Good afternoon. The target today is the PTS lactose/cellobiose transporter subunit IIA from Lachnospiraceae, part of a bacterial sugar-uptake system. Everything here, structures and binding outcomes alike, comes from computation; nothing has been measured.

Here is the target sequence: MEGLELICFNIISSVGMAKSSYVEAMRAAAKGDYEESAAKMKEGDGYYSKGHDAHLELLSNEANGAELNAGVILMHAEDQMMAAETVRLMAEENIKLYRKIQELEGR

And here is the starting binder, a 78-residue minibinder: QRSARRRAKRERIAGIYEKANQIAEILYNNPDADPDELKEEVDELIELLEADDDDDDDVFAADLRFYLEALREAVERR

Structure prediction before any mutation:
Amino acid sequence: MEGLELICFNIISSVGMAKSSYVEAMRAAAKGDYEESAAKMKEGDGYYSKGHDAHLELLSNEANGAELNAGVILMHAEDQMMAAETVRLMAEENIKLYRKIQELEGR
Amino acid sequence: QRSARRRAKRERIAGIYEKANQIAEILYNNPDADPDELKEEVDELIELLEADDDDDDDVFAADLRFYLEALREAVERR
Repeated sequence: MEGLELICFNIISSVGMAKSSYVEAMRAAAKGDYEESAAKMKEGDGYYSKGHDAHLELLSNEANGAELNAGVILMHAEDQMMAAETVRLMAEENIKLYRKIQELEGR
Repeated sequence: QRSARRRAKRERIAGIYEKANQIAEILYNNPDADPDELKEEVDELIELLEADDDDDDDVFAADLRFYLEALREAVERR
């Protein structure tokens, strides 16, 4: 159980940073800085990938016979991964909106 | 300036996550670690987070607060 809790903590922190980076990407786009916006999206993807790799480690432990007991920390790690995916989706759509607004104003 | 304040808060949150991860690493990989010292370190991080309780970006502070409280509980189970 001890190693599984550490994996959950690593998931939570990694995807927490991913969410923060995706928010910064939207804020950069709001200022018209699309190069910084793309850099923050890539930064967020790097953090998310670390969380996803840690999550694969959990799945590997279960496949090797380790029983994953449902705990609050495991449930939280799972919901934070889904939250980061949702924020990423919203960031992509939000940035498209800022590009459209800039295009309409620049005319 | 609000951009500078946001950037500083994000860096502080990232630093707290990094320190909390180090504490978690010690907790789970060093069975001889002193749980009272680890608990004090977690309490200091909670204090640091609460000292920066402007309501801007509350969602990220709440996420980190949950992490720190869960980590403190894990230390206390020792």

The binder meets a surface built from target helices, using mainly its first and third helices. Near the middle, binder Tyr67 lies against target Phe9, Ile12 and Ser13, with Ala70 and Leu71 also touching Phe9. Tyr28 reaches target Glu5, Leu6 and Phe9, and hydrogen-bonds to Glu5. Farther along, Ala14 and Tyr17 meet target Met17, while Phe60 covers Lys19, Ser20 and Val23.

Charge matters around the edges. Binder Asp57 pairs with target Arg27, Asp63 with Lys19, and Arg77 with Glu5. But binder Arg6, Arg7 and Arg10 sit near target Arg27, Lys31 and Lys40, positive facing positive. This is our first working design.

## Variant 1: N29F

Following N29F, this binder is predicted to bind the target much less tightly. Asn29, on helix 1, makes only slight contact with target Leu6 in the working design. With Phe there, the model finds no dependable placement for the binder. Phe is much larger and lacks the polar amide, so crowding is a plausible reason. Asn29 stays.

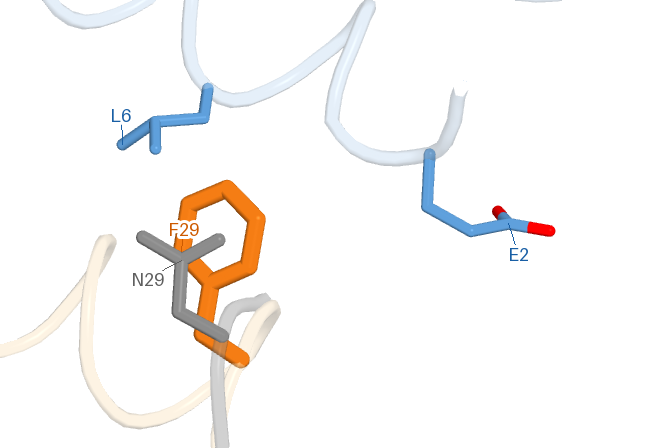
Close-up of N29F beside target Glu2 and Leu6, with the old side chain in gray, the new one in orange and the target's residues in blue. Throughout, dashed lines are the polar contacts of just the one model drawn; some don't hold up in repeat predictions, and the text doesn't count them.

## Variant 2: N29W

Summary for N29W: a predicted setback. This is the same helix 1 position, with the same light touch on target Leu6 beforehand, and again the pose becomes unreliable. Trp brings an even larger aromatic ring, which may be hard to house here. The working design keeps Asn29.

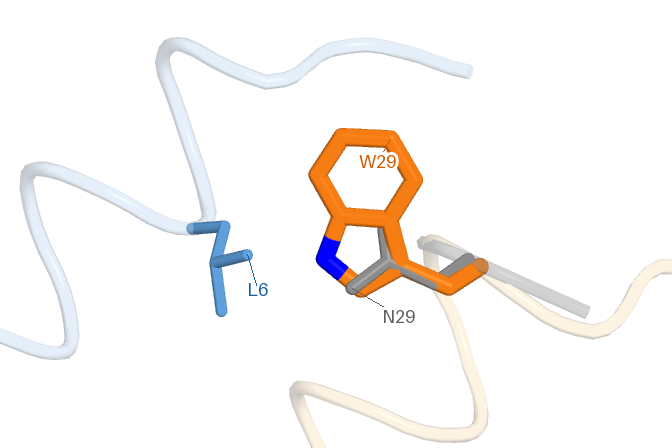
Close-up of N29W beside target Leu6.

## Variant 3: A24W

Probably, A24W leaves the binder binding the target far less tightly, according to the model. Ala24 faces the target from helix 1, lightly touching Leu6 and Phe9. Once Trp replaces it, no trustworthy interface remains to read. The likely problem is size: Ala is tiny, and Trp is the largest side chain there is. Ala24 stays.

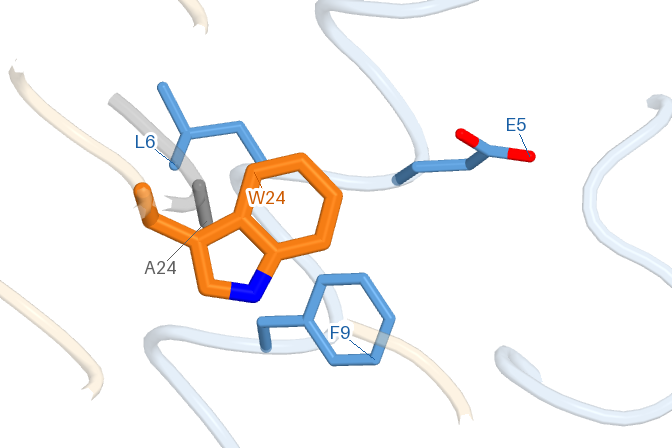
Close-up of A24W near target Glu5, Leu6 and Phe9.

## Variant 4: F60V

All told, the F60V variant is predicted to bind the target more strongly. Phe60 starts helix 3 and covers target Lys19, Ser20 and Val23. Val60 keeps only the Ser20 contact, while binder Ala74, farther along the helix, gains one with target Phe9. Perhaps the smaller side chain lets the helix settle better, though the contacts alone don't prove it. Val60 is carried forward into the working design.

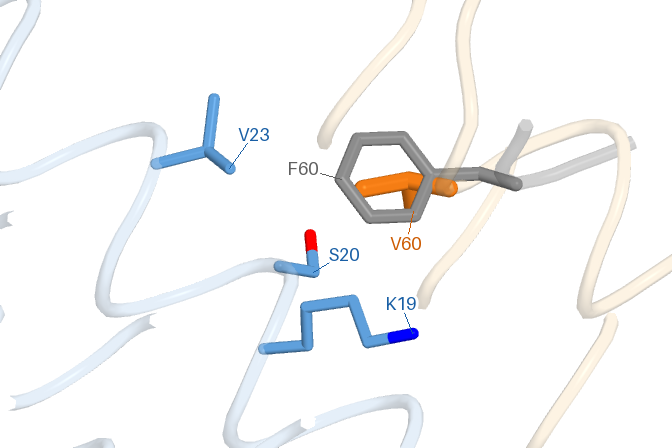
Close-up of F60V near target Lys19, Ser20 and Val23.

## Variant 5: A24Y

Following A24Y, this binder is predicted to bind the target much less tightly. We are back at the small helix 1 residue that brushes target Leu6. Tyr, like Trp before it, leaves the model without a settled pose. Tyr carries a polar hydroxyl that Trp lacks, yet fares no better, so bulk is the simplest suspect. Ala24 remains.

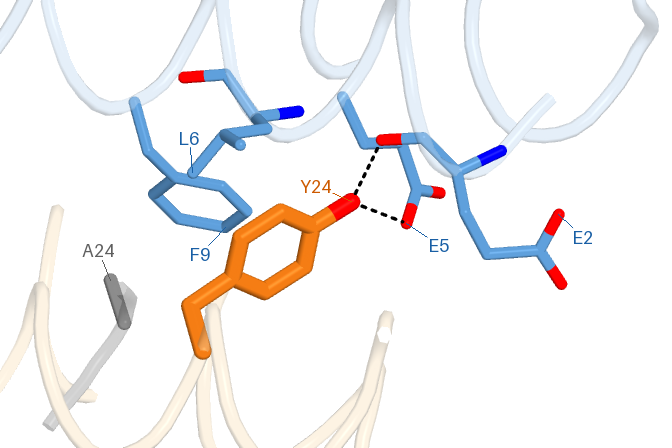
Close-up of A24Y near target Glu2, Glu5, Leu6 and Phe9.

## Variant 6: R6H, Y28W and V60A

Summary for R6H, Y28W and V60A together: a large predicted setback. In the working design, Tyr28 touches target Glu2, Glu5, Leu6 and Phe9 and hydrogen-bonds to Glu5. Trp28 keeps only Glu5 and Phe9 as neighbors, without the hydrogen bond. Meanwhile His6 loosens its hold on target Arg27, and Ala60 hardly reaches Ser20. Contact thins at all three positions, which may explain the result, but we can't divide the blame. None is kept.

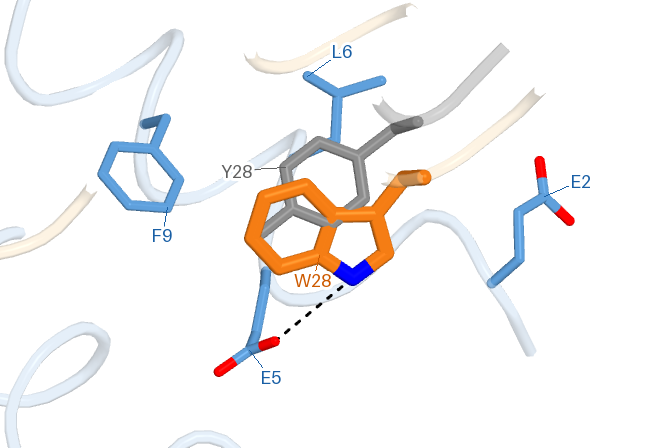
Close-up of Y28W near target Glu2, Glu5, Leu6 and Phe9.

## Variant 7: L71F

Probably, L71F leaves the binder binding the target far less tightly, again by prediction. Leu71, on helix 3, rests against target Phe9. Phe71 does too, and Val60 even gains target Val23, but neighboring Ala70 loses Phe9. The bulkier ring may push its neighbor out of place. Leu71 stays.

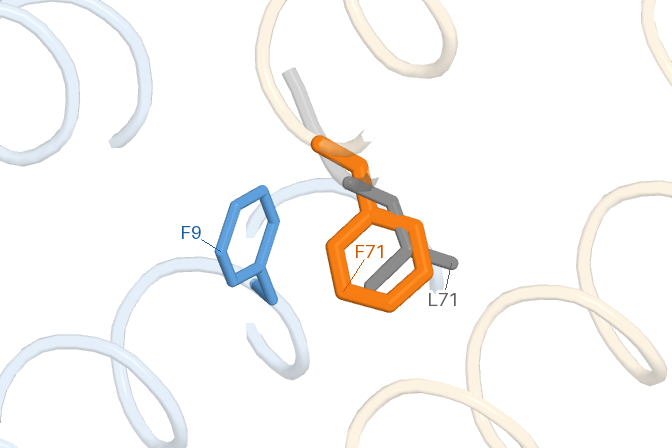
Close-up of L71F beside target Phe9.

## Variant 8: Y17F, E25Q and F66L

All told, the variant with Y17F, E25Q and F66L is predicted to bind the target much more weakly. Phe17 still meets target Ser13, Gly16 and Met17, Leu66 still meets His76, and Gln25 still grazes Leu6, now with Asn10. Arg10 even gains a salt bridge with target Glu24, and Ala24 gains Phe9. So the contacts don't explain this drop, and the three substitutions can't be separated. All three are dropped.

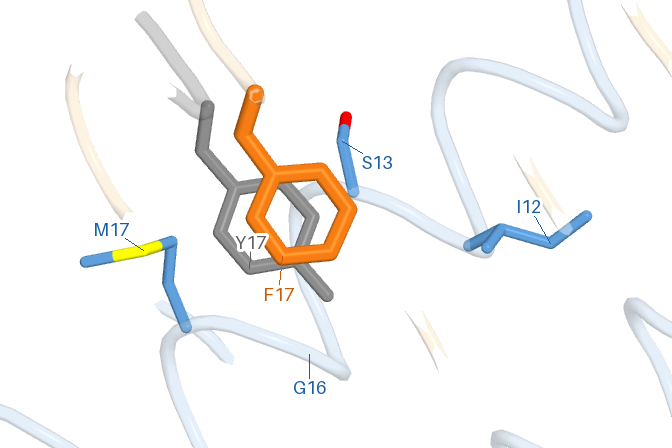
Close-up of Y17F near target Ile12, Ser13, Gly16 and Met17.

## Variant 9: L71Y

Following L71Y, this binder is predicted to bind the target much less tightly. Leu71 touches target Phe9 before the change; with Tyr, the interface can't be placed with any certainty. Tyr is larger than Leu and adds a polar group, and either could be awkward beside a greasy residue like Phe9. The working design keeps Leu71.

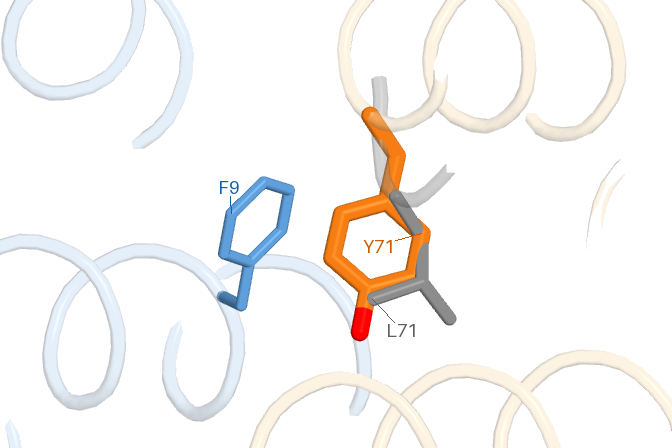
Close-up of L71Y beside target Phe9.

## Variant 10: R10E, Y67V and L71V

Summary for R10E, Y67V and L71V together: a large predicted setback. Arg10, on helix 1, lies against target Glu24 but also near Arg27. Glu reverses its charge, which would ease one relationship and strain the other. On helix 3, Val replaces both Tyr67 and Leu71, offering less surface to target Phe9. The pose is lost, so which substitution matters most stays open. We return to the working design.

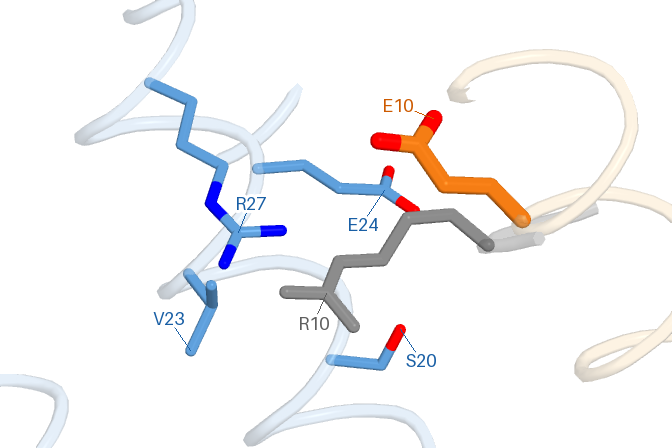
Close-up of R10E near target Ser20, Val23, Glu24 and Arg27.

## Variant 11: R7K, N21S and Y28H

Probably, R7K, N21S and Y28H leave the binder binding the target less tightly, in the model's view. Ser21 keeps the hydrogen bond to target Ser13 that Asn21 makes. Lys7 loses a faint contact with Glu36. His28 gives up Glu2, Glu5 and Phe9, keeping Leu6 and hydrogen-bonding to the backbone of Met1. Binder Ala24 and Leu27 also pick up Met1. The contacts lost at position 28 may outweigh those gains, but the trio isn't separated. None goes forward.

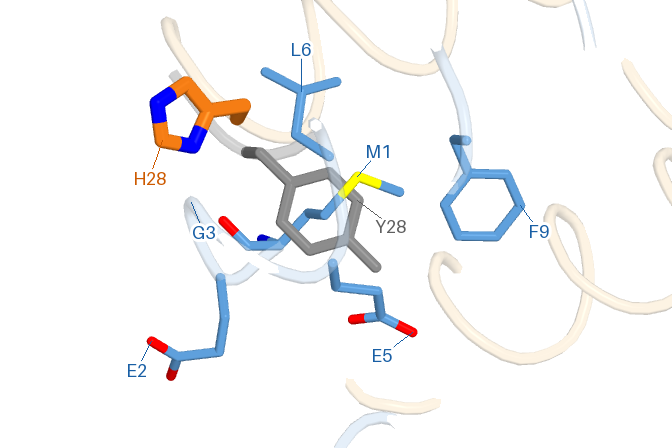
Close-up of Y28H near target Met1, Glu2, Gly3, Glu5, Leu6 and Phe9.

## Variant 12: R6L, R10L and R77P

All told, the variant with R6L, R10L and R77P is predicted to bind the target much more weakly. The two Leu residues remove positive charge near target Arg27, but Arg10 also gives up its place beside Glu24. Arg77, on helix 3, loses its salt bridge with target Glu5, and Pro fits poorly within a helix. Any of these could contribute to the unsettled pose. The three Arg residues stay.

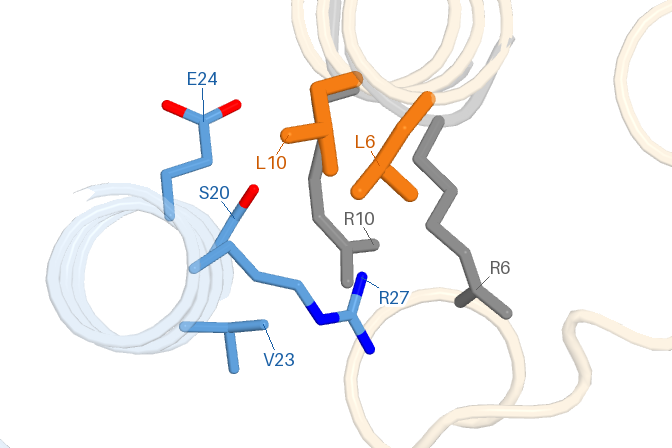
Close-up of R6L and R10L laid onto the earlier design's pose, near target Ser20, Val23, Glu24 and Arg27.

## Variant 13: Y67I

Following Y67I, this binder is predicted to bind the target much less tightly. Tyr67 sits centrally on helix 3, against target Phe9, Ile12 and Ser13. Ile is greasy too, but has no aromatic ring and no hydroxyl, and the model no longer finds a convincing pose. Losing that ring beside Phe9 is a reasonable suspect. Tyr67 stays.

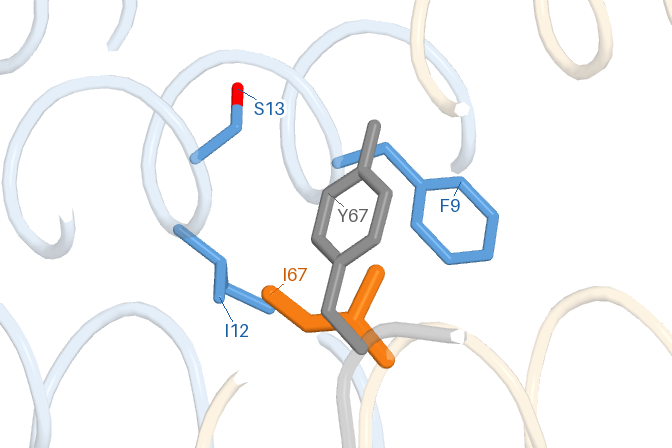
Close-up of Y67I near target Phe9, Ile12 and Ser13.

## Variant 14: R6Y, Y28A and L71F

Summary for R6Y, Y28A and L71F together: a large predicted setback. Ala28 is too small to replace Tyr28's broad contact with target Glu2, Glu5, Leu6 and Phe9, and it can't supply the side-chain hydrogen bond to Glu5. L71F already does badly alone, so it may well contribute here. With no dependable pose, the effect of R6Y is unreadable. All three are set aside.

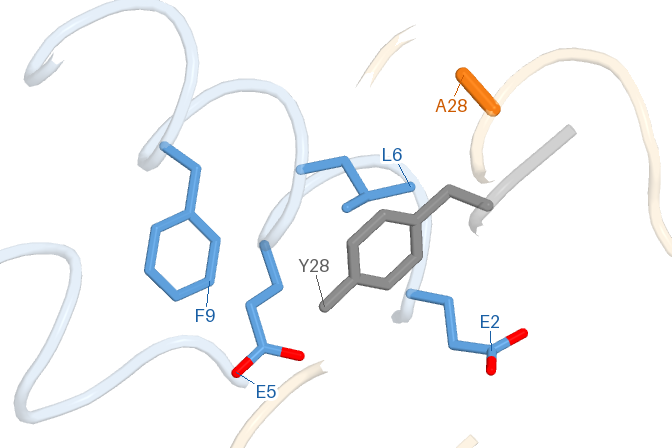
Close-up of Y28A near target Glu2, Glu5, Leu6 and Phe9.

## Variant 15: N29Q, A70F and R78N

Probably, N29Q, A70F and R78N leave the binder binding the target about as tightly as before, the model suggests. Ala70, on helix 3, touches only target Phe9; Phe70 adds Val72, Ile73 and His76. Asn78 hydrogen-bonds to the backbone of Met1, and Ala24 and Leu27 touch Met1 too. Against that, Tyr28 gains Gly3 but loses Glu5, its hydrogen bond there, and Phe9. Gains and losses may roughly cancel. The working design is unchanged.

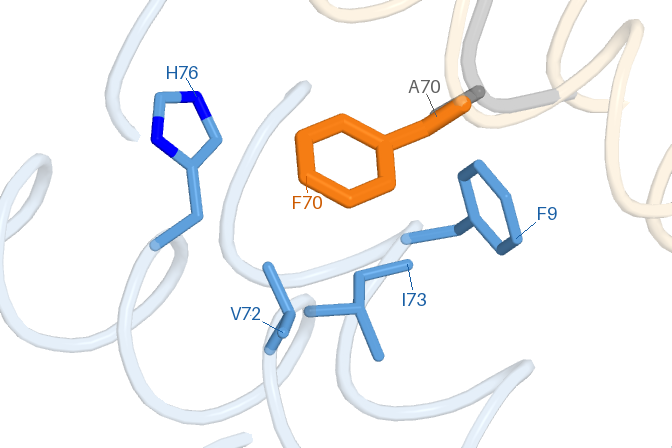
Close-up of A70F near target Phe9, Val72, Ile73 and His76.

## Variant 16: R10M, Y67F and A70F

All told, the variant with R10M, Y67F and A70F is predicted to bind the target more weakly. Yet Phe70 again reaches Phe9, Val72, Ile73 and His76, Phe67 keeps all of Tyr67's neighbors, and Met10 still touches Glu24. Arg6 even forms a salt bridge with Glu24. The contacts don't account for the loss; the missing Tyr67 hydroxyl or Arg10 charge may matter, but neither is isolated. None is carried forward.

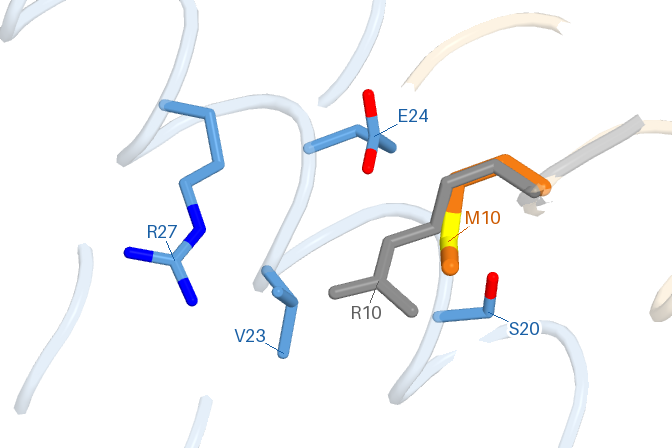
Close-up of R10M near target Ser20, Val23, Glu24 and Arg27.

## Variant 17: Y67L

Following Y67L, this binder is predicted to bind the target much less tightly. Leu67 still touches target Phe9, Ile12 and Ser13, and Ala24 gains Phe9. So a list of neighbors isn't enough. As with Ile, the aromatic ring and hydroxyl are gone, and that may be what costs the binder. Tyr67 stays.

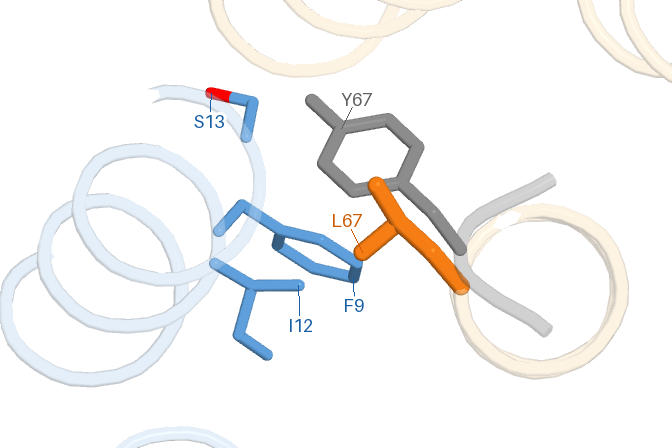
Close-up of Y67L near target Phe9, Ile12 and Ser13.

## Variant 18: R10S, F66I and A70F

Summary for R10S, F66I and A70F together: a predicted improvement. Ser10 touches target Ser20 and Glu24 and hydrogen-bonds to Lys40, where Arg10 had sat near Arg27. Ile66 keeps His76, and Phe70 spreads over Phe9, Val72, Ile73 and His76. Asn21 gains a hydrogen bond to Asn10, while Arg6 lets go of Arg27. Less positive charge and more greasy contact may both help, but the trio shares the credit. All three are carried forward.

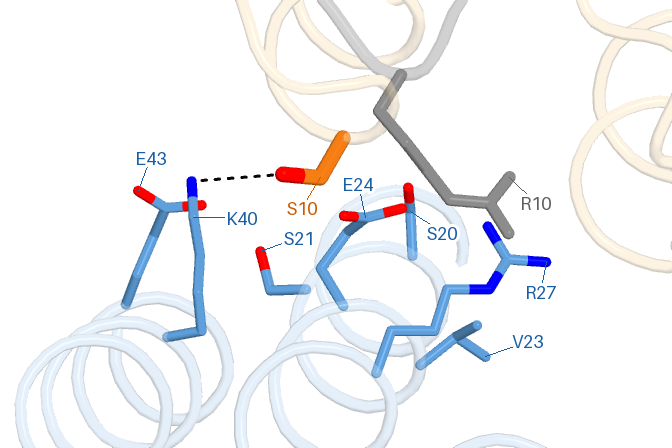
Close-up of R10S near target Ser20, Ser21, Val23, Glu24, Arg27, Lys40 and Glu43.

## Where the design ends up

That last variant is the best overall, combining F60V with R10S, F66I and A70F. It is predicted to bind far more strongly than the starting design, and the model places its interface with confidence. Its sequence is: QRSARRRAKSERIAGIYEKANQIAEILYNNPDADPDELKEEVDELIELLEADDDDDDDVVAADLRIYLEFLREAVERR

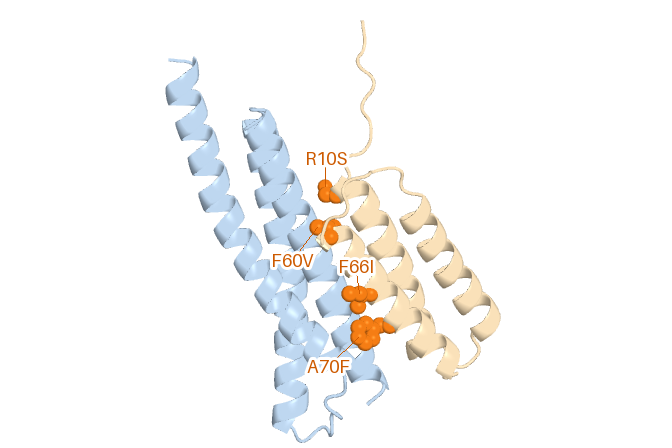
The whole final complex, with the target in pale blue, the binder in pale orange, and the side chains that differ from the start as orange spheres.

## What this target wants from a binder

The predictions favor a greasy, closely fitted center around target Phe9. Position 67 wants Tyr: Ile and Leu each fail alone, while Val and Phe appear only in losing combinations. Position 71 wants Leu, since Phe and Tyr both fail alone. Position 24 wants something small, as Ala is, and position 29 is a poor place for large aromatics.

At position 28, Tyr looks best, spanning Leu6 and Phe9 while hydrogen-bonding to Glu5; Trp, His and Ala all sit in losing combinations. At position 60, Val beats Phe directly.

Position 70 is less certain. Phe consistently reaches Val72, Ile73 and His76, but its three combinations come out neutral, worse and better, so its value seems to depend on its partners. Ser10 and Ile66 are likewise known only as part of a successful set.

Around the rim, match charges: acidic binder residues suit Lys19, Arg27 and Lys40, while basic ones suit Glu2 and Glu5. Avoid crowding the tight positions, and don't judge a substitution by its contacts alone. Leu67 keeps every neighbor Tyr67 has, and is still predicted to bind far more weakly.